Engineer: What surface does this antibody Fv cover on its target, a mannose-6-phosphate isomerase-like protein of the cupin superfamily?

Target sequence: MPASVIDRRDGRPDGENWTENFEELPGGAGISIILESTSEAGAGPRLHRHPYAETFVIRRGSAVFTIGADKVAARAGQVLVVPAGTPHKFTTGPDGYEAVHIHAGPRFVTEWLE

Starting Fv, heavy chain (HC) and light chain (LC): VH: EVQLQESGPSLVKPSQTLSLTCSVTGDFRSIYRWSWIRKFPGNKLEYMGYISYYESIHYHPSLKSRISITRDTSKNQYYLQLNSVTTEDTATYYCASNDLEVWGAGTTVTVSS VL: DIVLTQSPATLSVTPGDSVSLSCRASQSIRNKLHWYQQKSHESPRLLIKYANRLVSGIPSRFSGSGSGTDFTLSINSVETEDFGMYFCQQSYIASKTFGGGTKLEIK

Analyst: It covers a patch of strands and neighbouring loops, with both charged and nonpolar side chains. Every structure and binding effect here is computed, not measured. Numbering runs sequentially along each chain, and each variant is compared with the template, the best design so far.

Engineer: Up, down or flat: predicted binding after LC Lys49 to Arg with LC Tyr50 to Asp?

Analyst: Far down, with no reliable docking. In the template, framework Lys49 forms a salt bridge with target Asp14, while Tyr50 in CDR-L2 grazes target Glu16, Asn17 and Ser39. A carboxylate may be repelled here, but the two replacements cannot be judged separately.

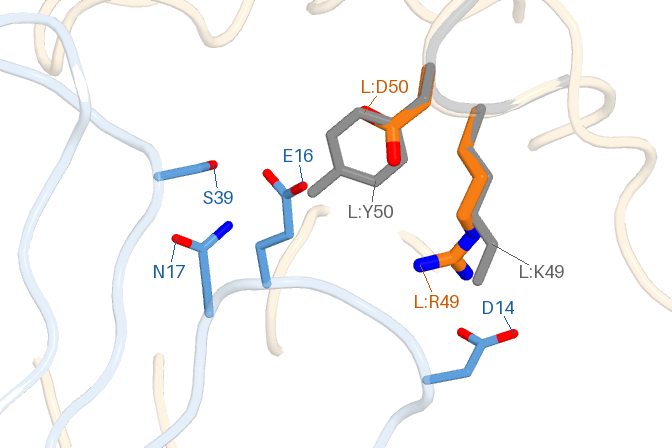
LC Lys49 to Arg and Tyr50 to Asp, overlaid on the template's pose, with old side chains gray, new ones orange and target Asp14, Glu16, Asn17 and Ser39 blue. The close-ups each come from a single predicted structure, whose polar contacts are dashed; only those that persist from model to model count as bonds in the text.

Engineer: Tighter or looser after LC Lys32 to Ser?

Analyst: Much looser, the prediction says. This CDR-L1 lysine pairs with target Glu16, and with serine the complex finds no dependable pose. A short, neutral side chain presumably cannot stand in for that charge.

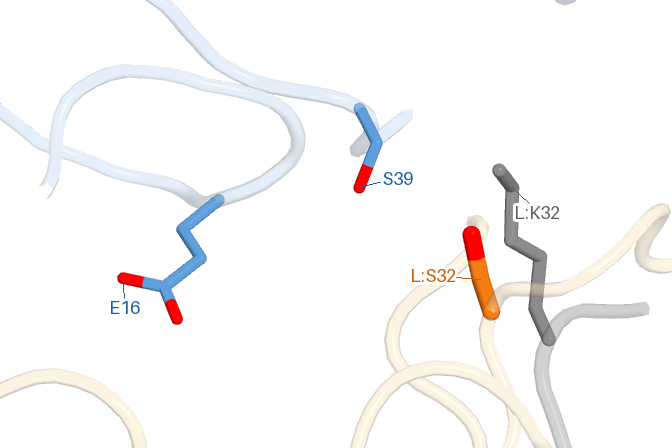
LC Lys32 to Ser, with target Glu16 and Ser39.

Engineer: Does LC Tyr92 to Lys bring stronger binding than the template's?

Analyst: Yes, stronger binding is predicted, and this becomes the template. The CDR-L3 residue keeps its backbone hydrogen bond with target Ala41 and adds a bond to the backbone of target Pro94. Shedding the ring may matter as much as that addition.

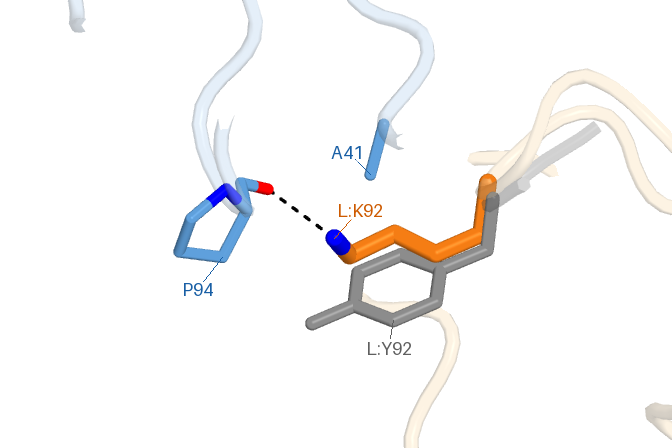
LC Tyr92 to Lys, with target Ala41 and Pro94.

Engineer: Would HC Ser30 to Asp disrupt binding?

Analyst: No, modelled binding looks undisturbed. In CDR-H1, serine brushes target Asp10 and aspartate brushes target Arg9, probably too lightly to matter. The template keeps serine.

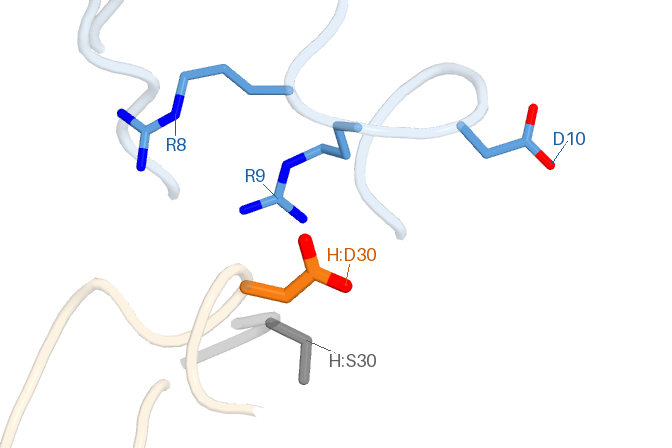
HC Ser30 to Asp, with target Arg8, Arg9 and Asp10.

Engineer: Consider HC Arg29 to Val with LC Lys92 to Phe. Does the pair raise, lower or preserve binding?

Analyst: It lowers predicted binding. Position 29 in CDR-H1 loses its backbone bond to target Arg9, and LC Phe92 holds target Ala41 but not Pro94. HC Asp27, Phe28 and Ile31 pick up Arg9, while HC Tyr32 lets go of target Asn17 and Trp18. Either replacement could be responsible.

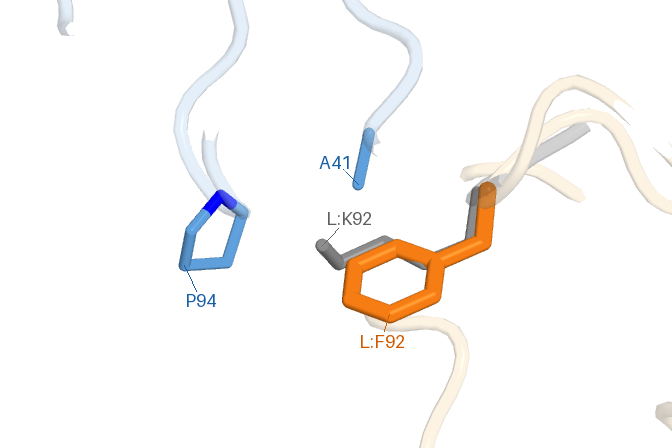
LC Lys92 to Phe, with target Ala41 and Pro94.

Engineer: Up, down or flat after HC Tyr54 to Asp?

Analyst: Down, as computed. The CDR-H2 tyrosine rests on target Ile34, whereas aspartate lies against target Thr19 and close to Glu36. Trading nonpolar packing for neighbouring negative charges is the likely cost.

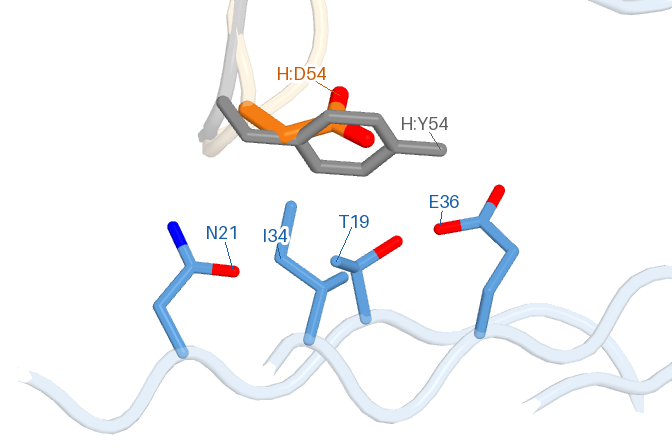
HC Tyr54 to Asp, with target Thr19, Ile34 and Glu36.

Engineer: Tighter or looser after LC Ile93 to Thr with LC Ala94 to Tyr?

Analyst: Far looser in the model, with no convincing placement. In the template's CDR-L3, Ile93 leans on target Ala41, and Ala94 bonds backbone to backbone with Ala41 while nestling against target Ala43. Tyrosine may crowd this loop, though threonine could share the blame.

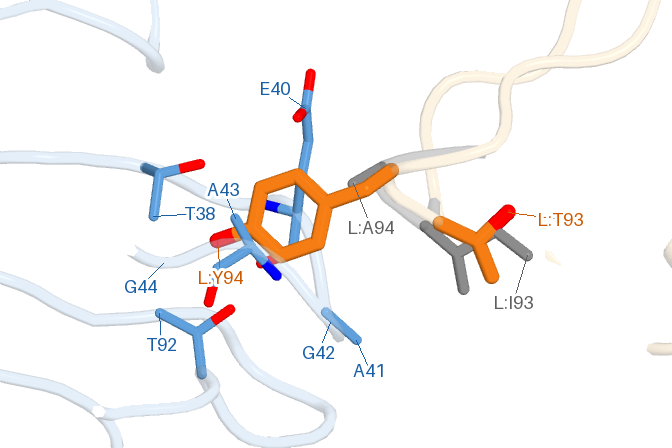
LC Ile93 to Thr and Ala94 to Tyr, overlaid on the template's pose, with target Glu40 through Gly44.

Engineer: Does HC Tyr53 to Thr strengthen binding?

Analyst: Yes, it is predicted to, and it enters the template. The CDR-H2 tyrosine packs against target Asn21, while threonine only skims target Thr19 and Asn21. The contacts do not explain the gain, but perhaps the ring is too bulky here.

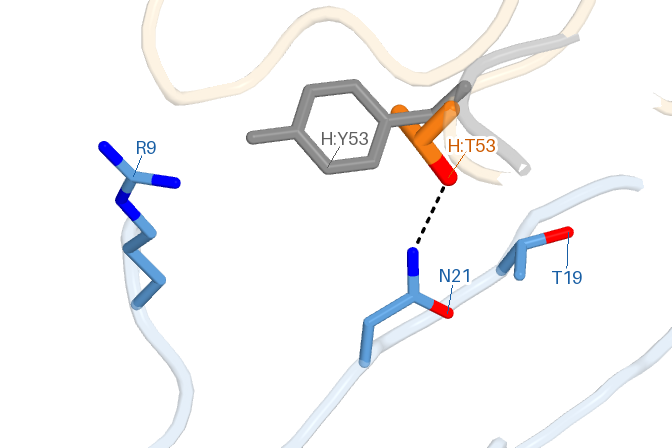
HC Tyr53 to Thr, with target Arg9, Thr19 and Asn21.

Engineer: Would LC Ala94 to His disrupt binding?

Analyst: Yes, predicted binding suffers. Histidine keeps alanine's contacts with target Ala41 and Ala43, adds packing on target Glu40 and Gly42, and bonds to the Gly42 backbone. Yet HC Tyr54 loses touch with target His103, suggesting that the larger side chain shifts the fit elsewhere.

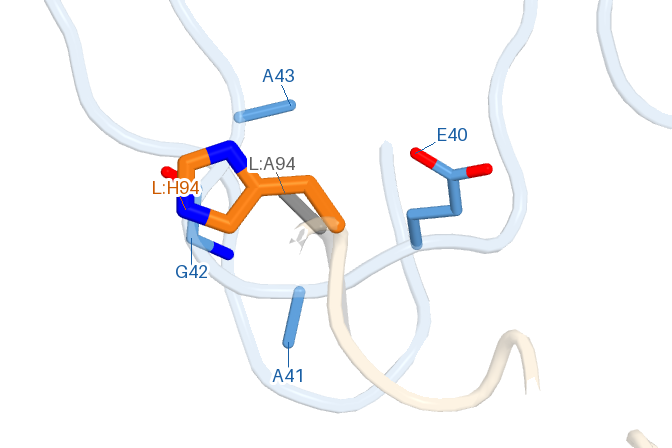
LC Ala94 to His, with target Glu40 through Ala43.

Engineer: Consider HC Arg33 to Leu. Does it raise, lower or preserve binding?

Analyst: It sharply lowers expected binding. This CDR-H1 arginine makes a salt bridge with target Glu40, and the leucine variant has no trustworthy pose. The glutamate probably needs a positive partner here, especially with HC Asp99 nearby.

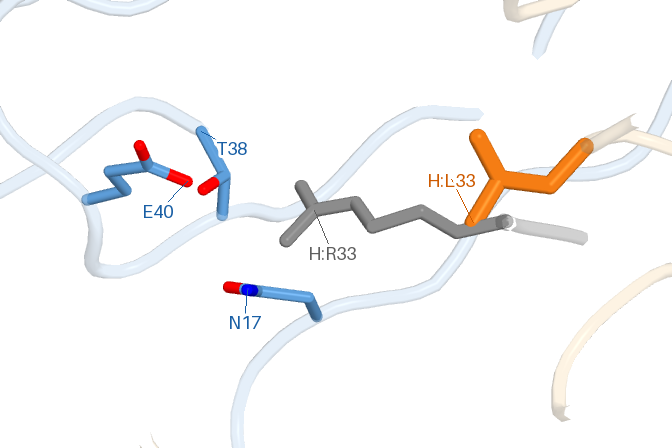
HC Arg33 to Leu, with target Asn17, Thr38 and Glu40.

Engineer: Up, down or flat after LC Lys92 to Tyr?

Analyst: Down, by prediction. Restoring tyrosine retains the backbone bond with target Ala41 and drops the bond to target Pro94. This fits the idea that a ring suits the position poorly, so lysine stays.

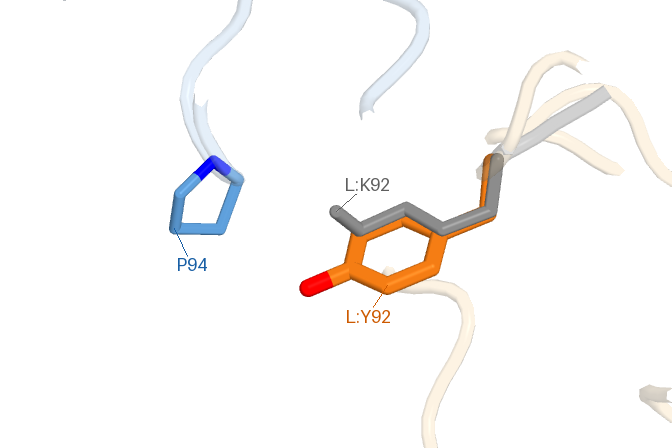
LC Lys92 to Tyr, with target Pro94.

Engineer: Tighter or looser after HC Glu55 to Val?

Analyst: Neither, really, in the model. The CDR-H2 glutamate lies against target Trp112, while valine just grazes it and target Pro45. HC Arg29 also gains a backbone bond to target Arg9. The glutamate seems dispensable, but remains in the template.

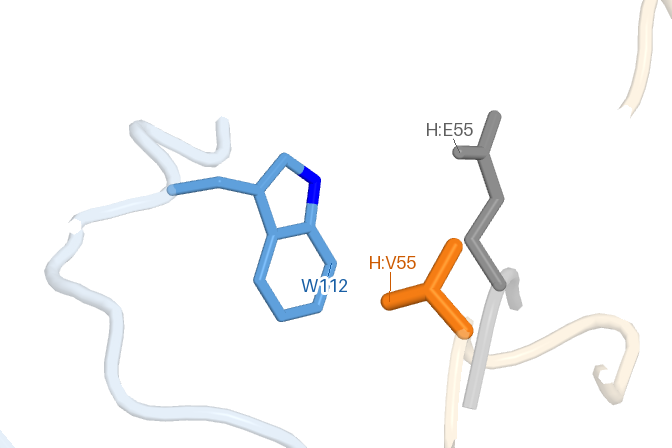
HC Glu55 to Val, with target Trp112.

Engineer: Does HC Tyr32 to Phe with HC Ser52 to Lys give stronger binding?

Analyst: Yes, stronger binding is expected, and both join the template. In CDR-H1, Phe32 gives up tyrosine's bond to the target Asn17 backbone, but still packs against Asn17 and Trp18 and adds Thr19. In CDR-H2, Ser52 has no stable contact, whereas lysine hydrogen-bonds to target Thr19 and pairs with target Glu36. Reaching that acid plausibly helps, though neither replacement is tested alone.

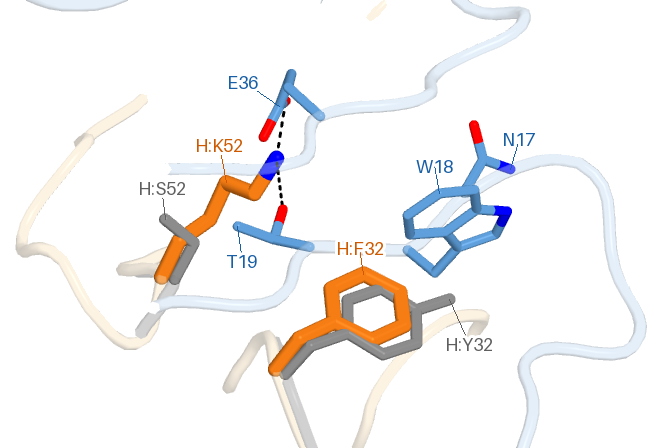
HC Tyr32 to Phe and Ser52 to Lys, with target Asn17, Trp18, Thr19 and Glu36.

Engineer: Would HC Thr53 to Gln disrupt binding?

Analyst: No, computed binding is about the same. In the current template, threonine hydrogen-bonds to target Asn21, while glutamine merely brushes it and target Arg9. That bond appears to count for little. Threonine stays.

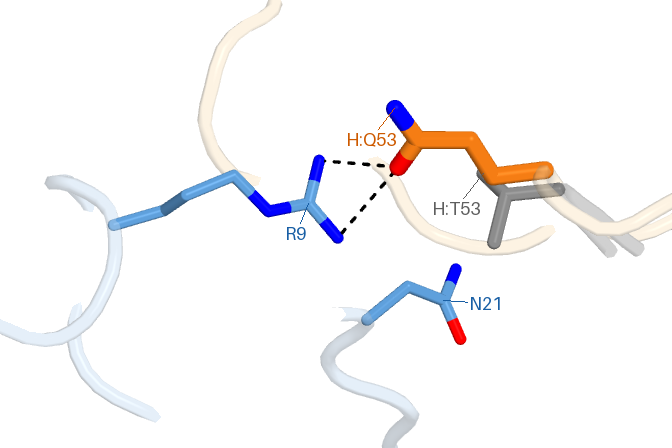
HC Thr53 to Gln, with target Arg9 and Asn21.

Engineer: Consider HC Thr53 to Leu. Raised, lowered or preserved?

Analyst: Preserved, as modelled, so the template stands. Leucine also swaps the bond for light contact with target Arg9 and Asn21. HC Arg29 gains a backbone bond to Arg9, and HC Tyr54 trades packing on target Ile34 for a bond to target Glu23. Polarity seems unimportant at position 53.

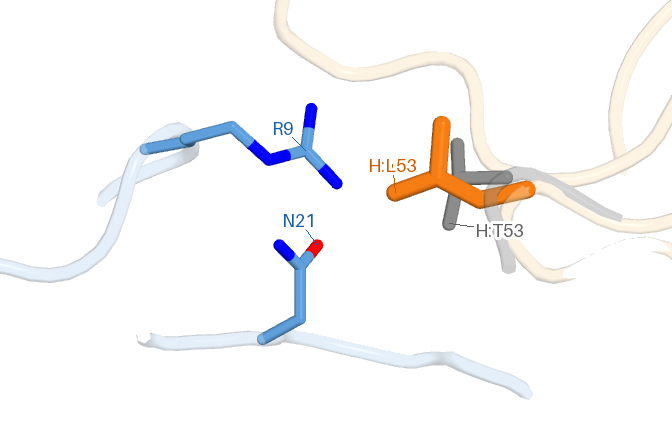
HC Thr53 to Leu, with target Arg9 and Asn21.

Engineer: Up, down or flat after HC Arg33 to Thr?

Analyst: Predicted binding is far down. The salt bridge to target Glu40 disappears, and threonine makes no lasting contact. HC Lys52 loses its bond to target Thr19, and LC Ile93 leaves target Ala41. New bonds from HC Arg29 and Ile31 to target Arg9, and from LC Tyr50 to the target Glu16 backbone, do not compensate. As with leucine, the missing charge is the likely cause.

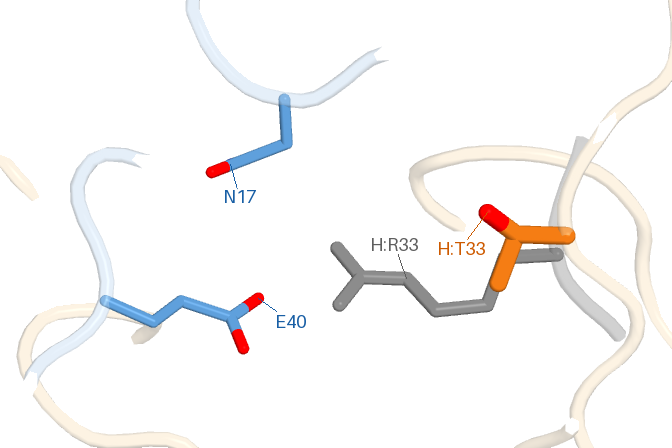
HC Arg33 to Thr, with target Asn17 and Glu40.

Engineer: Tighter or looser after LC Lys92 to Ser?

Analyst: Neither, by prediction, and lysine is kept. Serine retains the backbone bond with target Ala41 and loses the bond to target Pro94 at no evident cost. Lysine's advantage over tyrosine therefore probably lies in avoiding the ring.

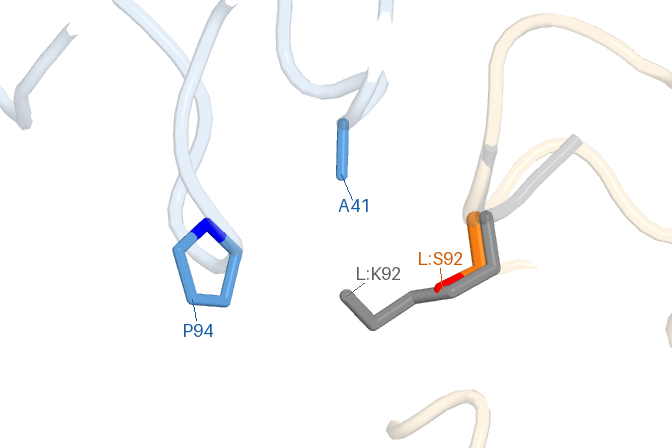
LC Lys92 to Ser, with target Ala41 and Pro94.

Engineer: Which design is best overall?

Analyst: The one carrying HC Phe32, Lys52 and Thr53 with LC Lys92. It is predicted to bind far better than the starting Fv, with a confidently modelled interface.

Final sequences: VH: EVQLQESGPSLVKPSQTLSLTCSVTGDFRSIFRWSWIRKFPGNKLEYMGYIKTYESIHYHPSLKSRISITRDTSKNQYYLQLNSVTTEDTATYYCASNDLEVWGAGTTVTVSS VL: DIVLTQSPATLSVTPGDSVSLSCRASQSIRNKLHWYQQKSHESPRLLIKYANRLVSGIPSRFSGSGSGTDFTLSINSVETEDFGMYFCQQSKIASKTFGGGTKLEIK

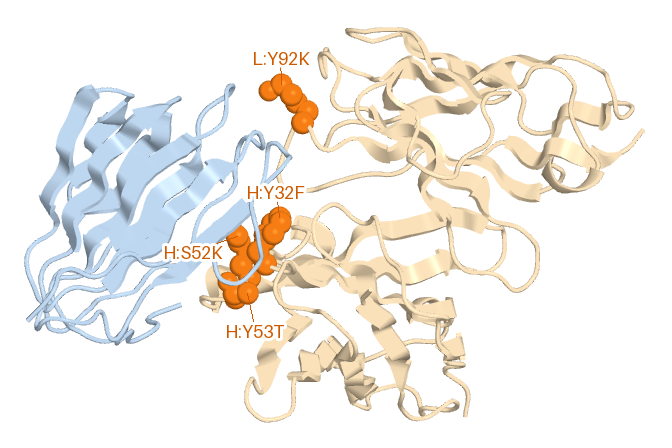
The final complex, with the target pale blue, the binder pale orange and side chains that differ from the start as orange spheres.

Engineer: What does this target want from a binder?

Analyst: The predictions favor positive side chains facing its acids, most clearly HC Arg33 at target Glu40 and LC Lys32 at target Glu16. HC Lys52 pairs with target Glu36, LC Lys96 with Glu40 and LC Arg30 with Asp95, though their individual contributions are untested.

They also favor aromatic packing, with HC Phe32 over target Asn17, Trp18 and Thr19, and HC Tyr54 against target Ile34, His103 and Phe108. The target loop around Ala41 is held by backbone bonds from LC positions 92 and 94, with small alanine preferred at 94. HC positions 30 and 55 tolerate the replacements tried.

The predictions argue against neutralizing HC Arg33 or LC Lys32, placing an acid at HC position 54, enlarging LC Ala94, or putting tyrosine at HC position 53 or LC position 92.